The binder, a helical minibinder of 80 residues, covered a lysine- and arginine-rich face of a DUF1738 domain-containing protein from Mucilaginibacter. Its first helix lay along the target's N-terminal region and exposed strands, while its second reached across to a neighboring loop.

Target sequence: MNNQTPSIDVYQIITNRIIEQLAQQVIPWRKPWTEAGHPQNLISKRPYTGINTWLLASMGYPQNYFLTWKQIHELGASVKKGEKGHIVIFWKYLEEQQHEGQGEPRTKALLRYYYVFNIAQCDNLPEVLTIPFDQYDIGRIGACDEIIERMPNCPSIKHVKQKAYYDPGKDVINMPKQGSFSTPESYYCTLFHELIHSTGHQSRLNRKGITEEANYASIPYSMEELIAEIGACYLNSVAGIIDKEFDNSVAYIKGWIEALRNDKRLIIFASGQAQRGVDYILNASSKQKKESVNDEVLRKK

Starting binder: MTLEEFEREFRKLMEEFEAGLRLNRADWEEIKKYNAGKGDGSAEAEENRREMREAFEELLAWFRYELENLLERYREALRQ

Predicted complex (target, then binder):
């Protein structure tokens, strides 16, 4: 072993997993989970959020139910020979005593990880536990409109130019007219991307990539663009739509691989911020307090 | 599986295990500082220590499983 080789950390492990999938032309955030269900623990029913959604959903299991090693053992079950566990992360929050000049308590976040197994990787699971209890309804264009209508403080959506963008200064989204799109799904997928950008407005989540960057839209492969990409793909799965015209080109994949190689924290933070953007649009924050605030603590730094 | 494939997978497994060990050690040090500030005998301190022990046991169980699985796959390949 070369003792001059830098230690690998959890950020690098996760980032390497995503790069490996991209190199195999699998774009993890573009794997729909509408039919398999949002990844969750089989026993607790708690959803996996942020990067965990994509680490698990991208595996392509028929049902997105997962168990820890301890849970499998406690059920009297076992992992099938040759199966590998899937890494997930979580944050343990510690409430620190006090920081100088601060009116609010500070919370320290410890990044931890575990391995989980899909129910398809297990033998001898109780049959009643492997029967799906919940499935998402297959989404429609009506579901897309409901998502937009429910968004708190939604920006104005205009159709005055042939370019899709969010203008932070005016707090306006422009879309090409719907007739310019080959399908309604393409229109809504594009609109969801801009809606995620709009959550960064100072009146909403106040994201630096939106509030401090006058030309955020002209910065390719940025954190803000990855947030919008991941968040839009999440909303697509919620609505049950697929954009047939996704850019899955070699250039697209190589661009993200390079960005991830240059910033080992990018995928975890972008996925967490995308989750916050999605939660804002879906107006779901009250039901996911402790599990879904991971990145909020880190952002306050 | 070839020897080259085995060596590559073994190296990857060891890297992940070693990262887990470093993380566990770092988290333990942070938990010890936090517990000292809250009182080492408190219910919260005892729960934090239990969670740390459980996390370490999960890491070891996972590593043991993965290593045994890798060795078995290589041994089967040598027989064929």
């Amino acid at each position: 072993m070369n003792n001059q080789t830098p230690s690998i950390d959890v950020y690098q492990i996760i980032t390497n997993r995503i790069i490996e999938q991209l190199a195999q032309q699998v774009i993890p955030w573009r794997k729909p989970w509408t039919e398999a269900g949002h990844p969750q623990n089989l026993i607790s029913k708690r959803p996996y959020t942020g990067i965990n959604t994509w680490l698990l959903a991208s595996m392509g299991y028929p049902q997105n139910y997962f168990l820890t090693w301890k849970q499998i053992h406690e059920l009297g079950a076992s992992v099938k020979k040759g199966e590998k566990g899937h890494i997930v992360i979580f944050w343990k929050y510690l409430e620190e005593q006090q920081h100088e000049g601060q009116g609010e308590p500070r919370t320290k976040a410890l990044l931890r990880y575990y391995y989980v197994f899909n129910i398809a990787q297990c033998d001898n699971l109780p049959e009643v536990l492997t029967i799906p209890f919940d499935q998402y309804d297959i989404g429609r264009i009506g579901a897309c409109d409901e998502i937009i209508e429910r968004m708190p403080n939604c920006p104005s959506i205009k159709h005055v130019k042939q370019k899709a963008y969010y203008d932070p200064g005016k707090d306006v989204i422009n879309m090409p007219k719907q007739g310019s799109f080959s399908t309604p799904e393409s229109y809504y997928c594009t609109l969801f991307h801009e809606l995620i950008h709009s959550t960064g407005h100072q009146s909403r989540l106040n994201r630096k990539g939106i509030t401090e960057e006058a030309n955020y839209a002209s910065i390719p492969y940025s954190m803000e663009e990855l947030i919008a990409e991941i968040g839009a793909c999440y909303l697509n799965s919620v609505a049950g739509i697929i954009d047939k015209e996704f850019d899955n080109s070699v250039a697209y994949i190589k661009g993200w691989i390079e960005a991830l190689r240059n910033d080992k924290r990018l995928i975890i933070f972008a996925s967490g911020q995308a989750q916050r953007g999605v939660d804002y649009i879906l107006n779901a924050s009250s039901k996911q307090k402790k599990e879904s605030v991971n990145d909020e603590v880190l952002r306050k730094k | 599986m070839t020897l080259e494939e085995f060596e590559r997978e073994f190296r990857k497994l060891m890297e992940e295990f070693e990262a887990g060990l470093r993380l566990n050690r770092a988290d333990w040090e942070e938990i010890k500082k936090y517990n000292a500030g809250k009182g080492d005998g408190s219910a919260e301190a005892e729960e934090n220590r239990r969670e740390m022990r459980e996390a370490f046991e999960e890491l070891l169980a996972w590593f043991r499983y993965e290593l045994e699985n890798l060795l078995e796959r290589y041994r089967e390949a040598l027989r064929q």

All structures here were computed, and every binding outcome was judged from those models rather than measured. Each mutant was built on the best design so far, called the parent, and swaps always refer to binder residues.

## Mutant 1

Leu23Val/Glu54Arg/Glu66Asn against the parent: a large predicted advantage to the parent. Leu23, in the first helix, had rested against the target's Val10, Leu111, Arg112 and Tyr113. In the second helix, Glu54 had grazed target Lys70, and Glu66 had hydrogen-bonded to the backbone of target Gly85. The mutant could not be placed reliably. Shortened side chains or a positive charge near Lys70 might have hurt, but no swap could be singled out.

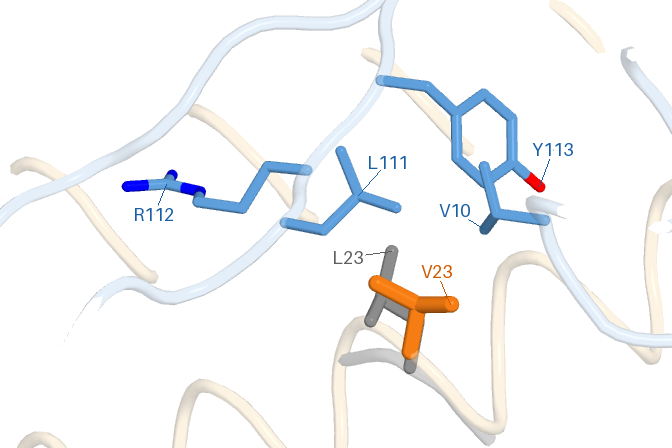
Leu23Val, laid onto the parent's pose, with the old side chain in gray, the new one in orange and target Val10, Leu111, Arg112 and Tyr113 in blue. Throughout, dashed lines are the polar contacts of just the one model drawn; a bond that most other predictions lack is treated as absent in the text.

## Mutant 2

The complex bearing Leu23Asn was predicted to be about as tight as the parent's. Asn23 kept the contact with target Val10 and traded leucine's other packing for a hydrogen bond to the backbone of target Leu111. Binder Glu15 also settled against target Ile8. The polar contact apparently made up for the lost hydrophobic surface. The parent stayed.

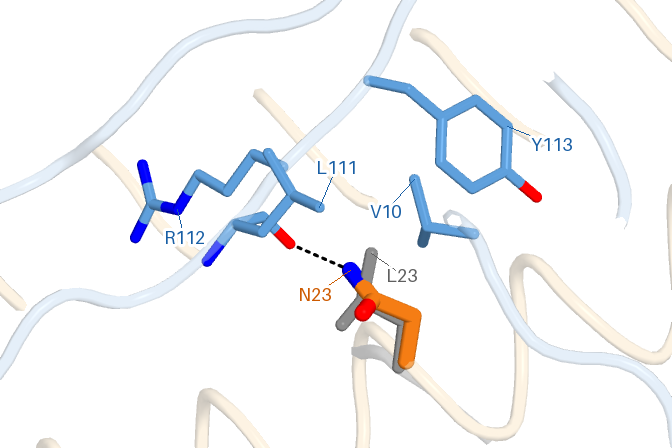
Leu23Asn beside target Val10, Leu111, Arg112 and Tyr113.

## Mutant 3

Asn48Asp was strongly unfavorable for modelled binding. Asn48, in the second helix, had hydrogen-bonded to target Lys92, and without it no trustworthy pose emerged. Aspartate might have been expected to suit a lysine, so the old contact did not explain this result. The swap was dropped.

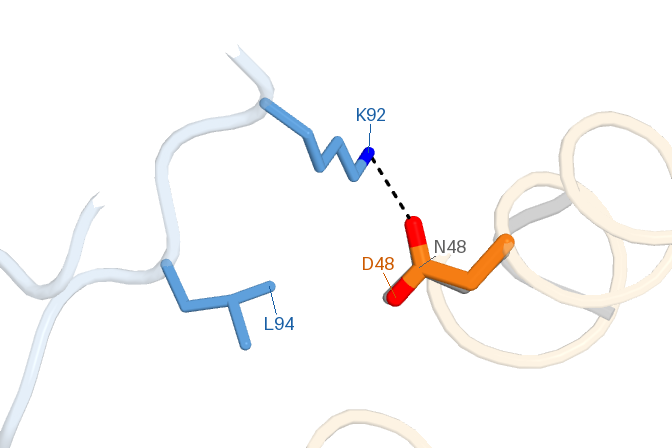
Asn48Asp near target Lys92 and Leu94.

## Mutant 4

All told, Asp27Asn was predicted to bind more strongly. Asp27, in the first helix, had packed against target Leu110 and Arg112. Asn27 retained Leu110 and hydrogen-bonded to the backbone of target Leu111. An amide can donate a hydrogen bond to a strand's carbonyl, which a carboxylate cannot, and this may have accounted for the gain.

Binder Ala19 also met target Asp9, while binder Glu16, Leu23 and Glu58 lost contacts with target Tyr113, Arg112 and Lys70, respectively. This mutant became the parent.

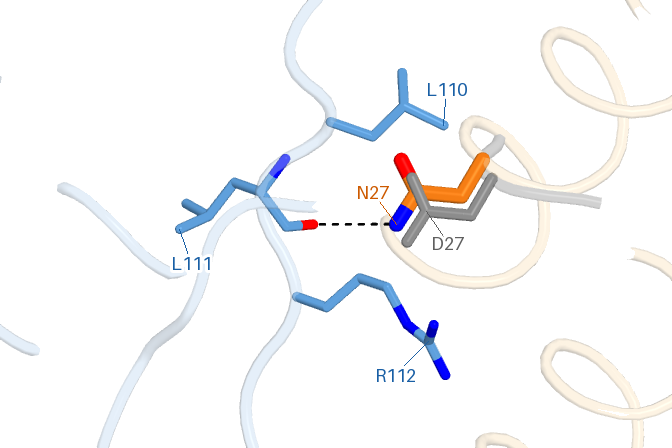
Asp27Asn alongside target Leu110, Leu111 and Arg112.

## Mutant 5

Between Glu15Val/Ala19Asn and the parent, predicted binding favored the parent. In the first helix, Val15 gave up glutamate's light touch on target Ile8, and position 19 shifted from target Asp9 to Ile8. Binder Glu16 left target Ile13, and binder Arg22 lost its hydrogen bond to the Ile8 backbone.

New contacts, from binder Leu23 to target Ile8 and binder Glu58 to target Thr68 and Lys70, did not compensate. Both swaps disfavor helices relative to the originals and may have disturbed the local fit. Neither was kept.

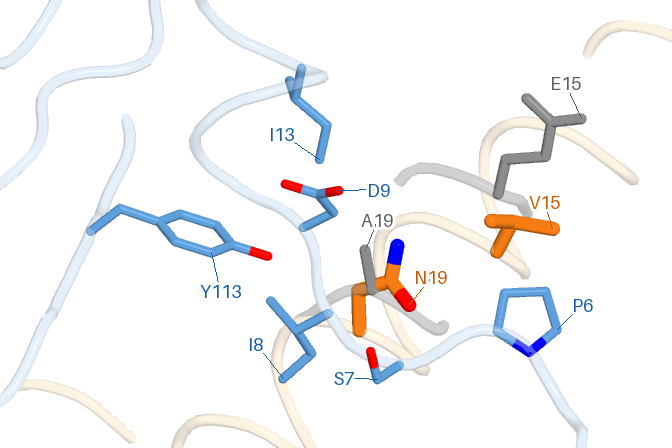
Ala19Asn and Glu15Val near target Pro6, Ser7, Ile8, Asp9, Ile13 and Tyr113.

## Mutant 6

With Arg22Phe/Ala61Gly, the modelled complex was likely tighter than the parent's. Arg22's hydrogen bond to the target Ile8 backbone gave way to a phenyl ring lying against target Gln4, Thr5 and Pro6. Gly61, in the second helix, just brushed target Trp69, where alanine had made no lasting contact in the parent.

Binder Ala19 reached target Pro6, Glu57 formed a salt bridge with target Lys70, and Glu58 hydrogen-bonded to target Thr68. Aromatic rings pack well on proline, and glycine may have let the second helix settle closer, but the credit could not be divided. Both swaps entered the parent.

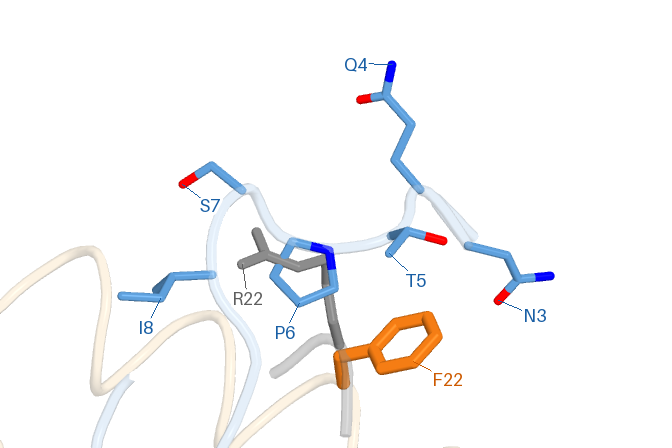
Arg22Phe beside the target stretch from Asn3 to Ile8, including Pro6.

## Mutant 7

Leu23Asn/Ala55Leu had no appreciable effect on predicted binding. Asn23 again exchanged strand packing for a hydrogen bond to the target Leu111 backbone. Leu55, in the second helix, pressed on target Phe90 and Arg112, whereas alanine had only skimmed Arg112 and Tyr114.

Binder Asn27 gained packing and a hydrogen bond with target Arg112, and binder Glu58 touched target Val297, but binder Glu51 lost its backbone hydrogen bond to Arg112. These changes seemed to balance, and the parent stood.

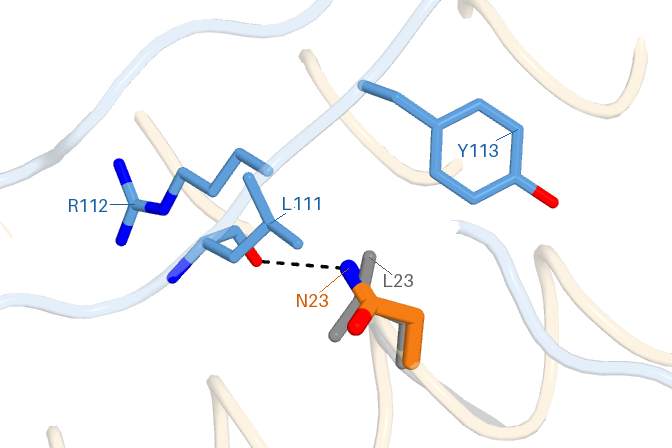
Leu23Asn next to target Leu111, Arg112 and Tyr113.

## Mutant 8

Overall, Phe22Arg/Leu23Ala/Tyr65Ala was expected to bind far more weakly. The swaps removed the ring on target Pro6, the leucine on the target strand, and a second-helix tyrosine. That tyrosine had nestled among target Trp69, Val79, Glu83 and Phe117 while hydrogen-bonding to the backbones of Lys80 and Glu83.

No dependable pose remained. Earlier designs had tolerated Arg22, so the alanines were the likelier cause, although neither was tested alone. The mutant was discarded.

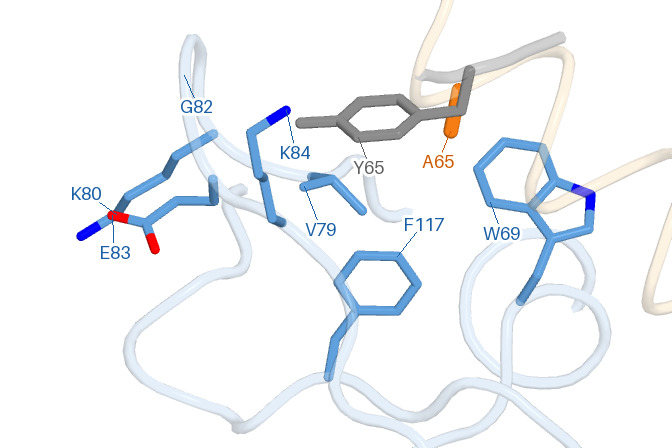
Tyr65Ala amid target Trp69, Val79, Lys80, Glu83 and Phe117.

## Mutant 9

Gly37Arg against the parent was a predicted tie. At the end of the first helix, arginine reached target Gln97, where glycine had made no persistent contact. Binder Glu51 lost its backbone hydrogen bond to target Arg112. A contact at the exposed rim probably offered little, and the swap was not retained.

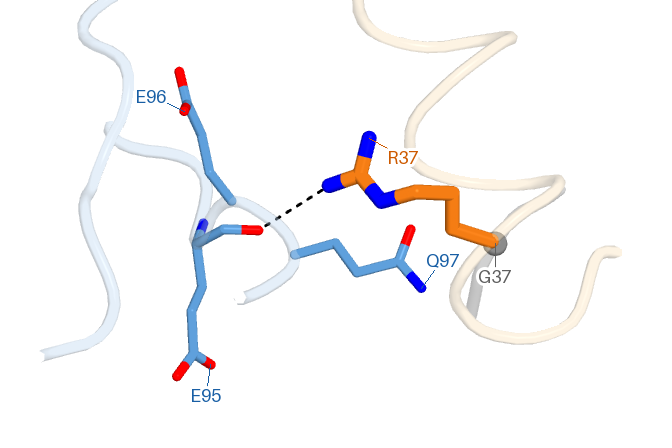
Gly37Arg near target Glu95, Glu96 and Gln97.

## Mutant 10

The complex carrying Arg25Asp/Ile31Ser/Lys38Asn was predicted to be looser than the parent's. Asp25 lost arginine's faint contact with target Asn2. Ile31 had covered target Leu94 and Leu110, but serine scarcely reached Leu94. Asn38 packed on target Gln97 and hydrogen-bonded to the backbones of Glu95 and Gln97, where lysine had merely grazed Glu95.

Binder Tyr34 met target Lys108, but binder Glu30 lost its salt bridge to that lysine, and binder Ala19 left target Pro6. Uncovering the leucine patch was a plausible but unisolated cause. The parent remained.

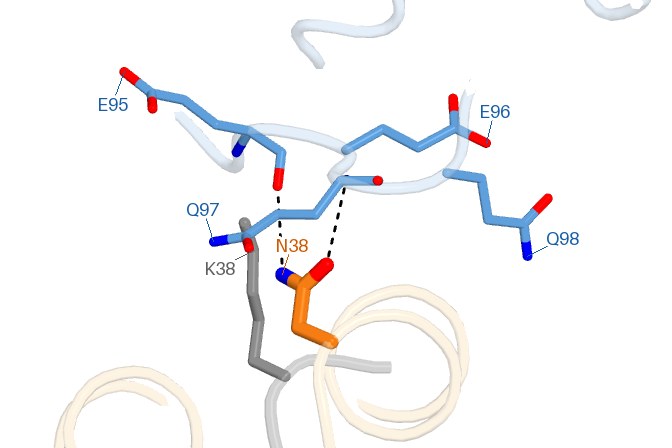
Lys38Asn beside target Glu95, Glu96, Gln97 and Gln98.

## Mutant 11

Ala55Leu alone was neutral for computed binding. Leucine packed against target Arg112, which alanine had hardly touched, while binder Glu51 again lost its backbone hydrogen bond to that arginine. As in mutant 7, there seemed to be room for bulk but no reward for it. Ala55 stayed.

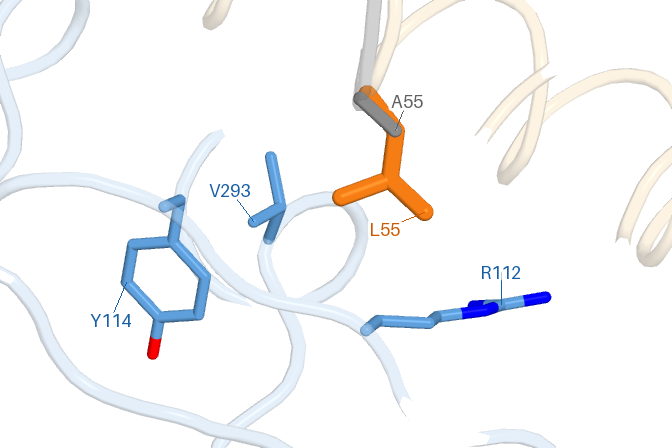
Ala55Leu near target Arg112, Tyr114 and Val293.

## Mutant 12

On balance, Glu51Lys was predicted to bind more weakly. Glu51, in the second helix, had formed salt bridges with target Lys92 and Arg112, plus the backbone hydrogen bond to Arg112. Lys51 only grazed Arg112, and binder Asn48 lost its hydrogen bond to Lys92. Other mutants had shed the backbone bond without penalty, so charge reversal in this basic patch was the likelier explanation. Glu51 was kept.

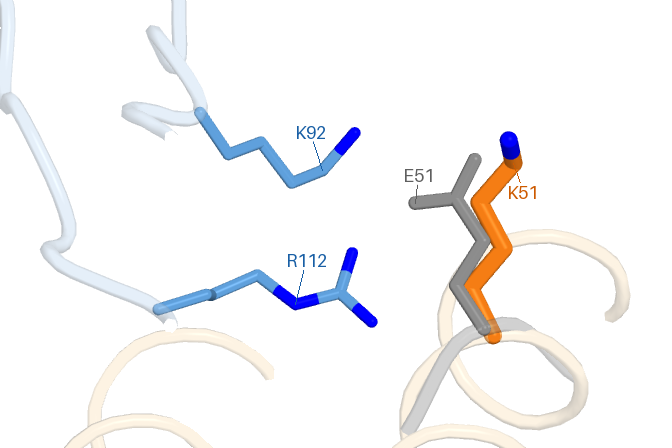
Glu51Lys by target Lys92 and Arg112.

## Mutant 13

Comparing Asn27Lys with the parent, the predicted advantage went to the parent by a wide margin. Lysine packed along target Leu110, Leu111 and Arg112, but forfeited the hydrogen bond to the Leu111 backbone and brought a positive charge close to Arg112. With aspartate also ranking below asparagine, the site appeared to prefer a short, neutral donor. Asn27 remained.

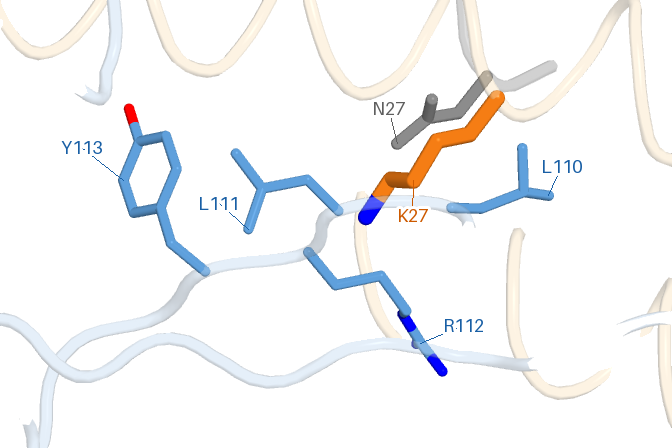
Asn27Lys along target Leu110, Leu111, Arg112 and Tyr113.

## Mutant 14

Leu23Asn/Glu66Gln/Asn69Asp gave a complex predicted to be tighter than the parent's. Asn23 hydrogen-bonded to the target Leu111 backbone and, of leucine's packing partners, kept Tyr113. In the second helix, Gln66 preserved the bond to the target Gly85 backbone and added packing on Lys84. Asp69 still bonded to the target Gly82 backbone, but lost asparagine's packing there and its bond to the Glu83 backbone.

Binder Trp62 gained target Phe117 and binder Arg73 gained target Lys81, while binder Lys12 and Ala19 parted from target Glu20 and Pro6, respectively. Leu23Asn had been neutral before, hinting that the gain arose at this lysine-rich loop or from the combination. All three swaps were carried forward.

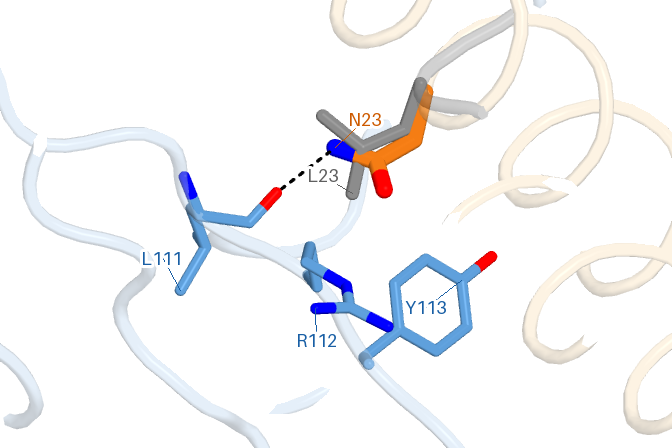
Leu23Asn with target Leu111, Arg112 and Tyr113.

## Mutant 15

Gln66Glu/Glu76Ile made no clear difference to predicted binding. Glu66 kept glutamine's contacts with target Lys84 and Gly85. Ile76, near the end of the second helix, lost the salt bridge to target Lys81, and binder Arg73 also left that lysine. Unless the swaps offset each other, neither the amide at 66 nor this outlying salt bridge was essential. The parent was retained.

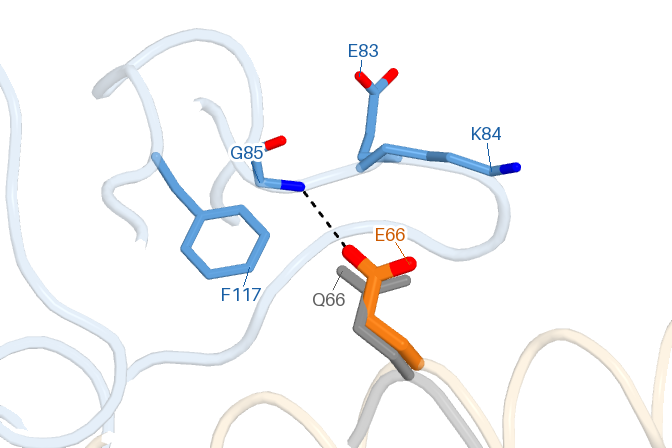
Gln66Glu beside target Glu83, Lys84, Gly85 and Phe117.

## The resulting design

The best design was mutant 14, which differed from the start by Arg22Phe/Leu23Asn/Asp27Asn/Ala61Gly/Glu66Gln/Asn69Asp. It was predicted to bind far better than the starting binder, with a confidently modelled interface.

Final binder: MTLEEFEREFRKLMEEFEAGLFNNRANWEEIKKYNAGKGDGSAEAEENRREMREAFEELLGWFRYQLEDLLERYREALRQ

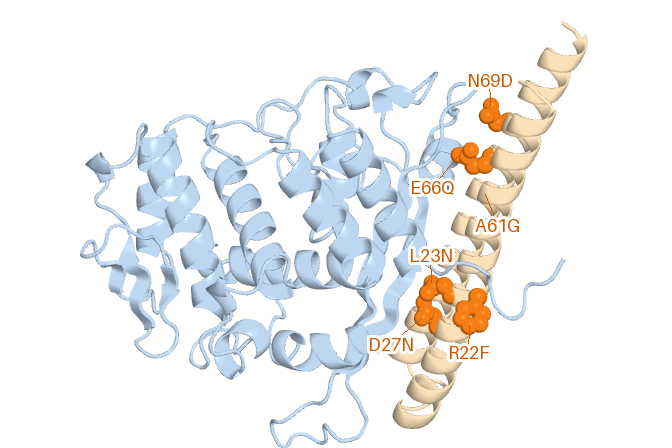
The whole final complex, with the target in pale blue, the binder in pale orange and side chains that differ from the start as orange spheres.

## What the predictions favored

Along the first helix, the predictions favored asparagine at binder position 27, bonding to the target Leu111 backbone, with either leucine or asparagine at 23. The best model also placed Phe22 on target Pro6 and hydrophobic Ile31 over target Leu94 and Leu110, although both were varied only alongside other swaps.

On the second helix, they favored Asn48 and acidic Glu51 facing target Lys92 and Arg112. Binder Glu54 and Glu57 paired with target Lys70, and aromatic Trp62 and Tyr65 packed around target Phe117. Glutamine or glutamate at 66 and aspartate at 69 bonded to the target loop's backbone. Gly61 and Asp69 each arrived in a favorable combination, without separate evidence.

The predictions argued against lysine at binder positions 27 and 51, aspartate at 48 and, less certainly, the Val15/Asn19 pair or small side chains at 23, 31 and 65. Larger side chains at 37 and 55 added contacts but no predicted affinity.